The starting design is a 94-residue minibinder that lays its beta sheet against the strands and nearby loops of the iron donor protein CyaY.

Target sequence: MLEEKDFQRKADAAFEDLKKRLLVLGDEHGFDVEGEAGKLEILFEEPEEAKFVISPNTPVREIWISALSTSFKLSWNESRNAFVLEKTGEDLYGVISRVISQQLGAEVKV

Starting design: QNLNFLIVMDPASKTKPYSELTVMMADNGIYVDLIFFLDKNNKLLVARAEDEDGEELNVTKEEQIEQLKKVLPHVDKDSEEYKFIEIVIKELKQ

Predicted complex (target, then binder):
Amino acid sequence: MLEEKDFQRKADAAFEDLKKRLLVLGDEHGFDVEGEAGKLEILFEEPEEAKFVISPNTPVREIWISALSTSFKLSWNESRNAFVLEKTGEDLYGVISRVISQQLGAEVKV
Amino acid sequence: QNLNFLIVMDPASKTKPYSELTVMMADNGIYVDLIFFLDKNNKLLVARAEDEDGEELNVTKEEQIEQLKKVLPHVDKDSEEYKFIEIVIKELKQ
């Protein structure tokens, strides 16, 4: 298990990079990105209204995602240097790409 | 005594005829995600529980109420999340 400080550093770096990418994609695809270091929200009006939430959960050393009425919990994978959903092997960007693509009905790569 | 949770509320609108309330929880290493759908009259359409991997858990309405009551003391009483959790608890008791 990562130390708390190491988890916080890795999560903060991931969220900062993710938010930058999502802001660009949101301008392109028409979704909004809100939030700061403790929680990101992705807000869709089209084709249907939806809200995705991405939040670090420090006590359990995970990144928690709620999207499309489904929950995902990602843990740090040292060998891949990434937060990973163990069930599928997807990293953070893979999970977010997939749920955004499903929401929009088009391929969006984060 | 390590209760960790994330509450996600996505309310109904003119184009979405239901509200979603998701409560993701880890309590002393035990993970439970509760998912609720309410119609525009705040009637419960869906109540399900899932494990860490997203597989449906066979939990009773009483167990769901118990889990929600663990979260309420940590939620701002003036928040929309608090109000929705109270509505769900009331609906589960029906």

Binder residues Leu6, Met24, Ala26 and Tyr31 gather around the target's Trp64. Binder Asp33 and Glu55 form salt bridges with target Lys73 and Lys87, respectively. All structures and binding outcomes here come from computation, and none has been measured.

## Candidate 1

What happens when the binder takes two edits, Leu6 to Gln in strand 1 and Glu50 to Ile in strand 4?

Result: Predicted affinity increases, and this becomes the working design. Gln6 still touches target Trp64 but trades packing against Val53 and Ser55 for a hydrogen bond to the Pro56 backbone. Ile50 rests on target Thr70, whereas Glu50 had no steady partner. Binder Glu52 also loses its close approach to the like-charged target Glu62. This comparison cannot divide the credit between the edits.

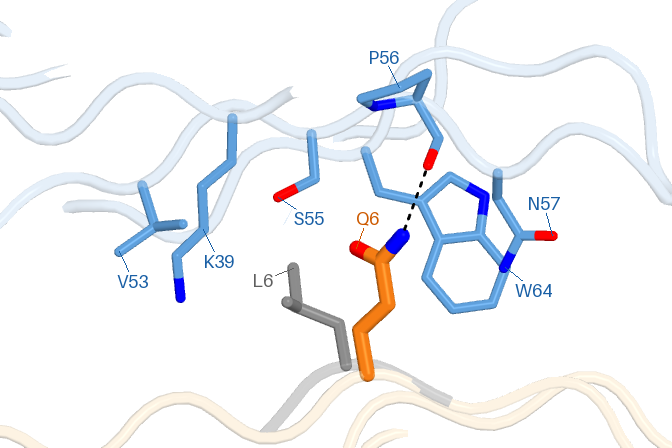
Leu6 to Gln is shown with the old side chain gray, the new one orange, and target residues including Pro56 and Trp64 blue. In every panel, a dashed line is a polar contact in that particular model; the text counts only contacts that most of the models share.

## Candidate 2

Does Met9 to Val, in the binder's first strand, make a difference?

Result: Predicted affinity is essentially unchanged, and Met9 stays. Both residues hydrogen-bond to target Lys51 through their own backbone, which probably explains the tolerance.

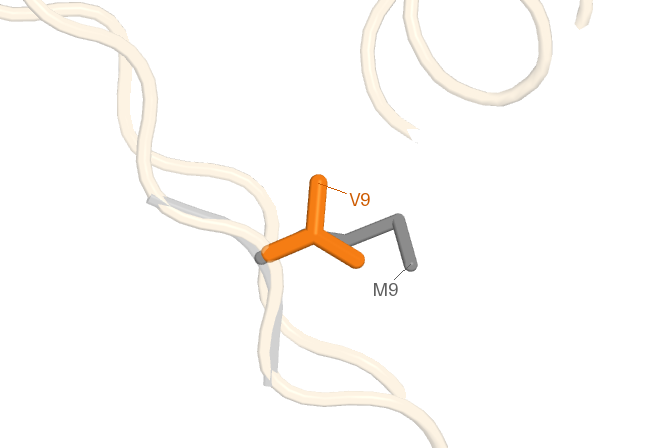
Met9 to Val is shown, with no target residue near enough to draw.

## Candidate 3

How does the neighboring edit, Val8 to Arg, fare?

Result: It is predicted to destabilize the complex greatly and is dropped. Val8 fits against target Val53 and Ser66. Arginine keeps the first contact, loses the second and hydrogen-bonds to the target's Lys51 backbone. A long, charged side chain seems ill suited to this small packing site.

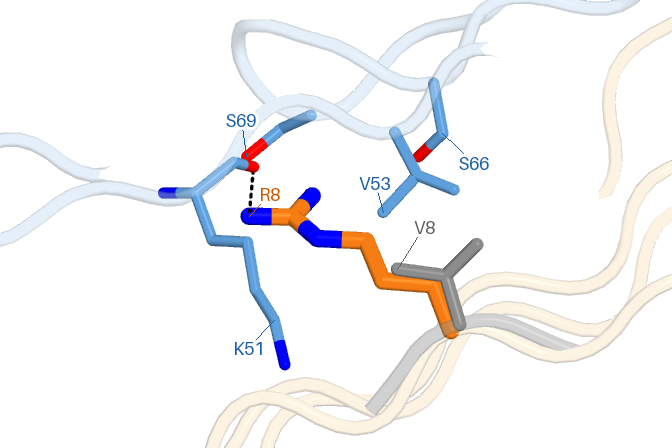
Val8 to Arg appears beside target Lys51, Val53 and Ser66.

## Candidate 4

What follows from editing the binder's Gln6 to Thr?

Result: Predicted affinity decreases, so Gln6 remains. Threonine still meets target Trp64 but lacks the hydrogen bond to the target's Pro56 backbone, perhaps because it is too short to reach.

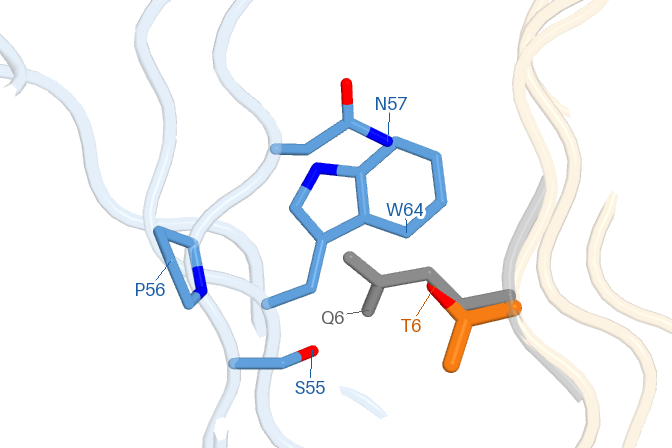
Gln6 to Thr is drawn with target Ser55, Pro56, Asn57 and Trp64.

## Candidate 5

In a binder loop, what does Gly54 to His do?

Result: The edit is computed to be unfavorable and is not kept. Glycine only grazes target Thr70, while histidine hydrogen-bonds to the target's Thr70 and Ser71 backbone and leans on Phe72. These added contacts do not explain the loss. The loop may need a backbone shape that glycine adopts more easily.

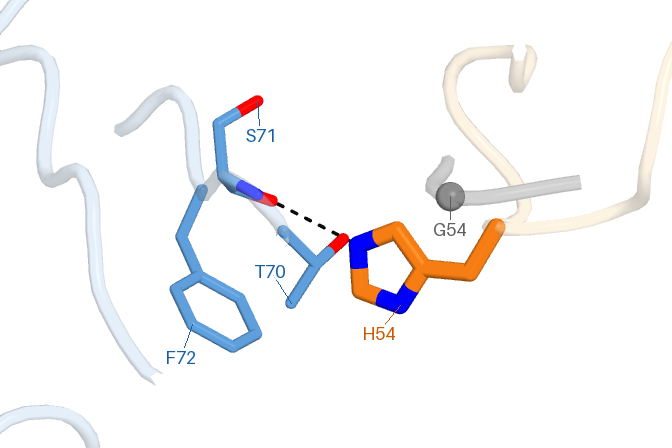
Gly54 to His is shown by target Thr70, Ser71 and Phe72.

## Candidate 6

How does the complex respond to Met25 to Trp in the binder's second strand?

Result: Predicted affinity decreases, and Met25 stays. Either side chain makes only marginal contact with target Trp64, so the interface offers no clear cause. The bulky ring might fit poorly within the binder itself.

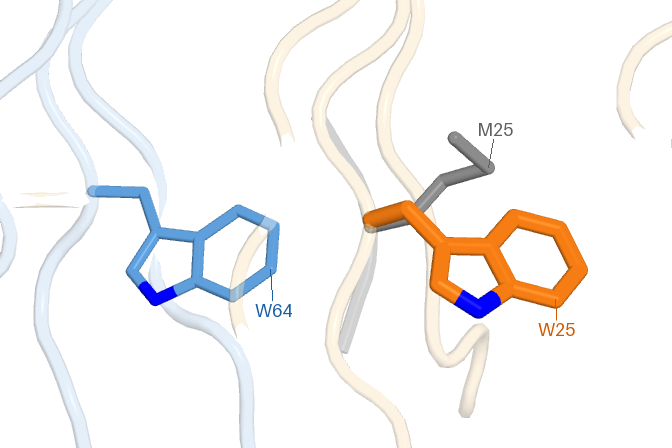
Met25 to Trp appears with target Trp64.

## Candidate 7

What comes of Asn4 to Gln, early in the binder's first strand?

Result: The edit is computed to be about neutral, and Asn4 is retained. Asparagine touches target Pro59, and the longer glutamine also reaches Val60 in the same helix, to no evident benefit.

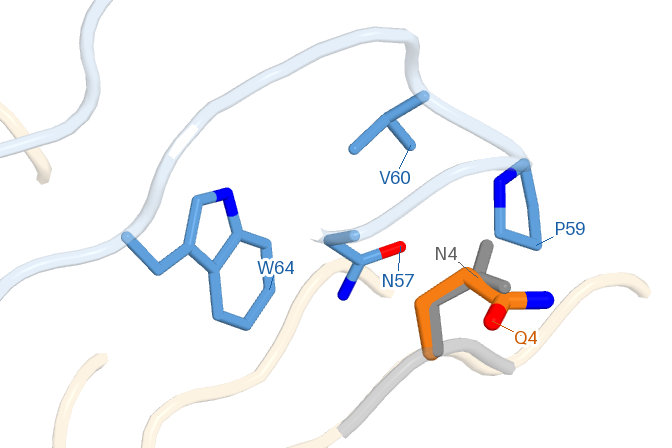
Asn4 to Gln is drawn near target Pro59 and Val60.

## Candidate 8

What if the binder combines Lys16 to Thr in a loop with Ile35 to Met in strand 3?

Result: The pair is computed to be strongly unfavorable and is discarded. Beforehand, Lys16 lies against target Glu49, and Ile35 just brushes target Ser69 and Thr70. The edited binder cannot be placed reliably, so its contacts are unknown and neither edit can be singled out.

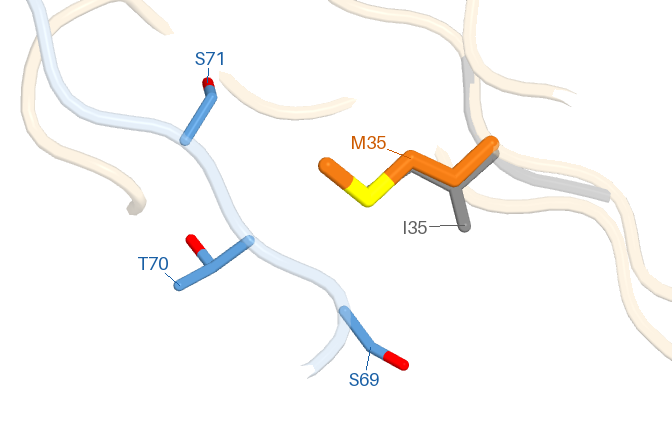
Ile35 to Met is shown with target Ser69, Thr70 and Ser71.

## Candidate 9

What does the single binder edit Lys16 to Asn bring?

Result: Predicted affinity decreases sharply, so Lys16 stays. Asparagine all but loses the contact with target Glu49. Lysine's reach and positive charge probably suit this acidic loop residue, and their loss may also have contributed in candidate 8.

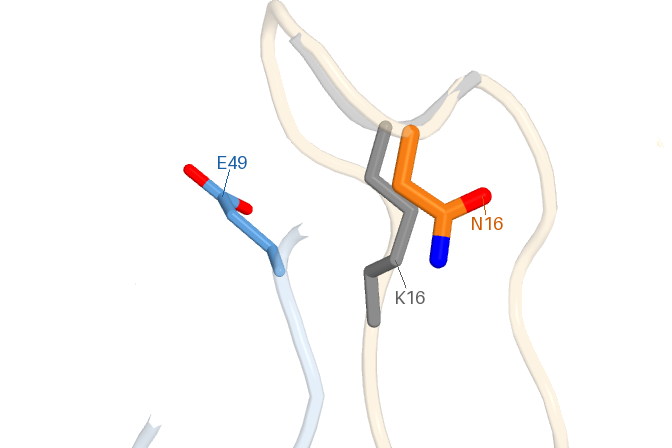
Lys16 to Asn appears beside target Glu49.

## Candidate 10

How do Phe5 to Ser and Met25 to Arg, in the binder's first two strands, act together?

Result: They are predicted to destabilize the complex severely, and neither is kept. Ser5 loses phenylalanine's faint contacts with target Asn57 and Trp64, while Arg25 puts a positive charge near target Lys73. Binder Asn4 parts from target Pro59, as do binder Thr15 and Lys16 from target Glu49. Repulsion, a disturbed binder fold or both could be responsible.

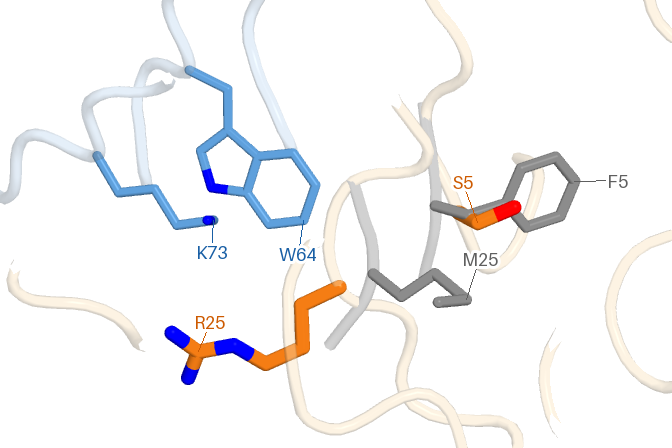
Met25 to Arg and Phe5 to Ser are drawn with target Trp64 and Lys73.

## Candidate 11

What is the effect of Met24 to Ser in the binder's second strand?

Result: A large decrease in predicted affinity rules it out. Met24 spans target Trp64, Ser66 and Ser71, and with serine no dependable binding arrangement emerges. A small polar side chain presumably cannot cover the surface that long, nonpolar methionine does.

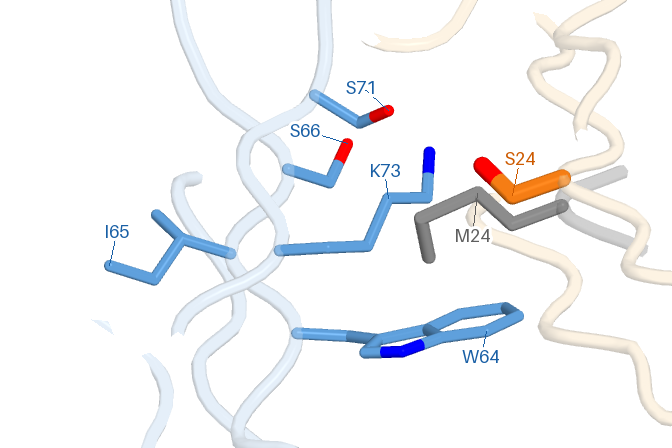
Met24 to Ser is shown among target Trp64, Ile65, Ser66, Ser71 and Lys73.

## Candidate 12

What happens when Glu52 to Lys reverses a charge in a binder loop?

Result: The edit is predicted to stabilize the complex and joins the working design. Glu52 scarcely touches target Lys73, whereas Lys52 lies along it and forms a salt bridge with target Glu62. Pairing opposite charges likely outweighs the lost contact between binder Tyr31 and target Trp64.

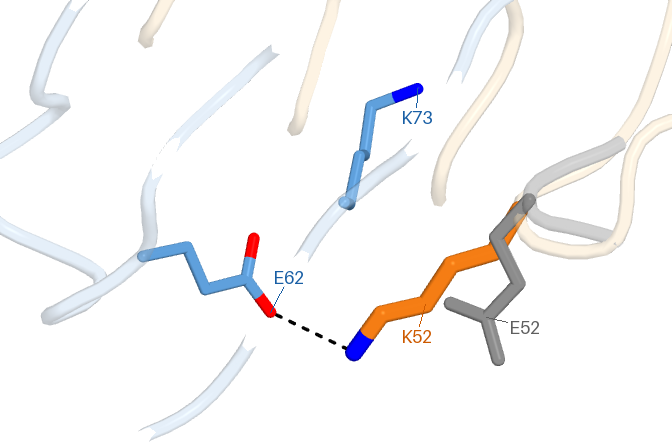
Glu52 to Lys appears with target Glu62 and Lys73.

## Candidate 13

With Lys52 now in the binder, how does Met9 to Val fare?

Result: Predicted affinity again holds about level, and Met9 remains. The backbone hydrogen bond to target Lys51 persists, while binder Val8 loses touch with target Ser66 at no apparent cost.

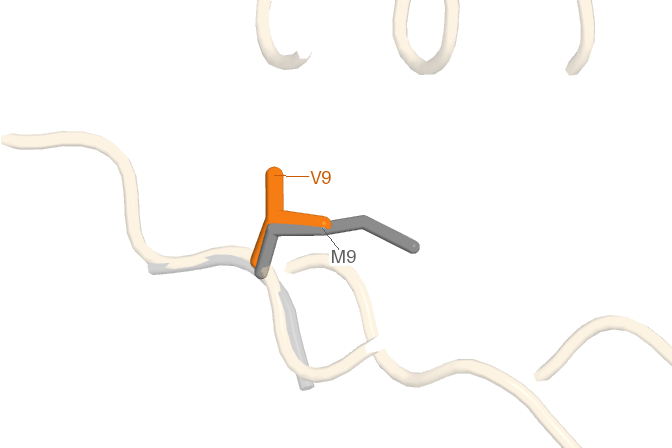
Met9 to Val is drawn alone, as no target residue lies close enough.

## Candidate 14

What follows when the binder takes Met24 to Val in strand 2 and Arg48 to Lys in strand 4?

Result: Predicted affinity decreases steeply, and both edits are dropped. In the working design, Met24 covers target Trp64, Ser66 and Ser71, and Arg48 hydrogen-bonds to the target's Ser69 backbone. The candidate has no trustworthy placement. Both replacements may lack the necessary reach, but their effects cannot be separated.

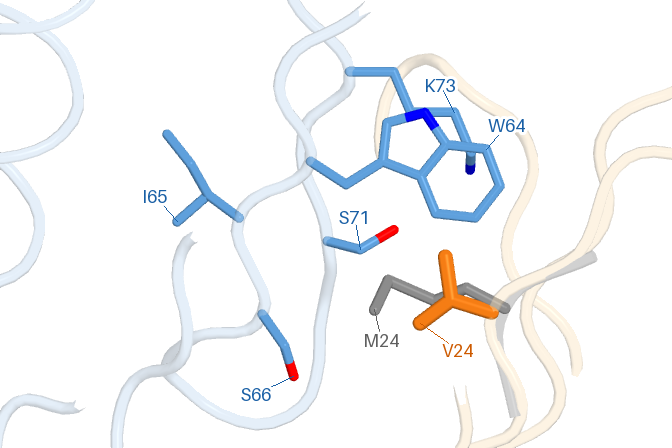
Met24 to Val is shown near target Trp64, Ser66 and Ser71.

## Candidate 15

What about pairing Asn4 to Tyr with Met9 to Val in the binder's first strand?

Result: The modelled complex is about as stable as before, so the working design stands. Tyr4 touches target Val60 as well as Pro59, just as glutamine did. Val9 preserves the backbone bond to target Lys51, and binder Val8 again leaves target Ser66.

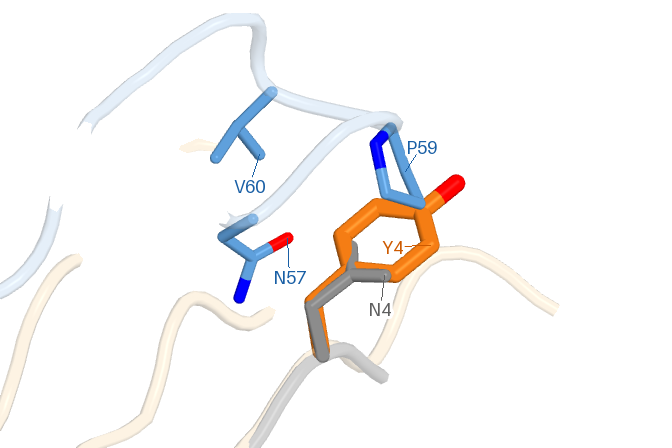
Asn4 to Tyr appears beside target Asn57, Pro59 and Val60.

## Candidate 16

What does Gln6 to Leu, the binder's starting residue, do in this setting?

Result: The edit is computed to be favorable and is carried forward. Leucine gives up the bond to the target's Pro56 backbone and sits against Ser55 as well as Trp64. Binder Met24 exchanges target Ser66 for Ile65. Nonpolar packing appears to serve better here than polar glutamine or threonine, which suggests that Ile50 drove the gain in candidate 1, though it is never tested alone.

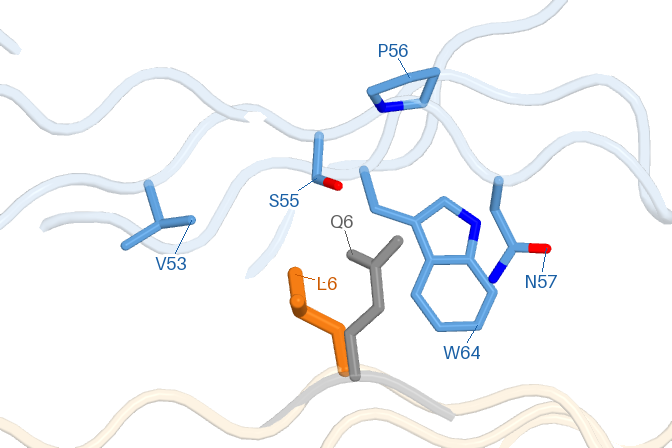
Gln6 to Leu is drawn with target Ser55, Pro56 and Trp64.

## What the predictions favor

Candidate 16 is the best design overall, with a predicted affinity far above the start's. Its net edits are Glu50 to Ile and Glu52 to Lys.

Final design: QNLNFLIVMDPASKTKPYSELTVMMADNGIYVDLIFFLDKNNKLLVARAIDKDGEELNVTKEEQIEQLKKVLPHVDKDSEEYKFIEIVIKELKQ

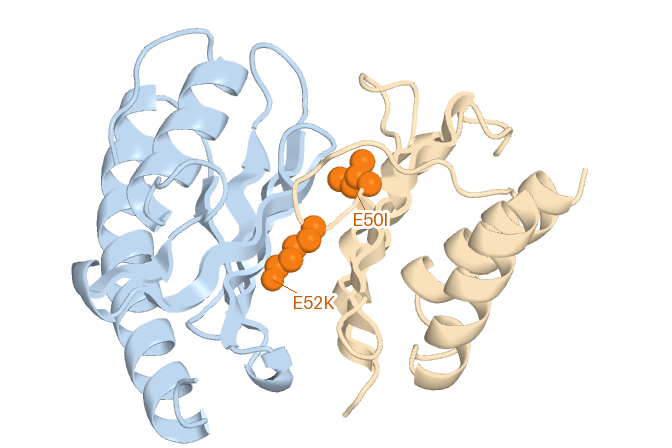
The final complex shows the target in pale blue, the binder in pale orange, and side chains that differ from the start as orange spheres.

The predictions favor nonpolar binder side chains on the target's strands: Leu6 and Met24 at Trp64, compact Val8 at Val53, and probably Ile50 at Thr70. Around this patch they favor long, positive side chains facing acidic ones, with binder Lys52 at target Glu62 and binder Lys16 at target Glu49. The modelled interface also retains polar links from binder Tyr31, Asp33, Arg48 and Glu55 to target Glu62, Lys73, Ser69 and Lys87, respectively, although no candidate tests these individually.

Binder positions 4 and 9 tolerate the replacements tried without gaining from them. The predictions argue against arginine at binder position 8, polar residues at 6, shorter side chains at 16 or 24, tryptophan at 25 and histidine in place of Gly54, even when a replacement adds hydrogen bonds.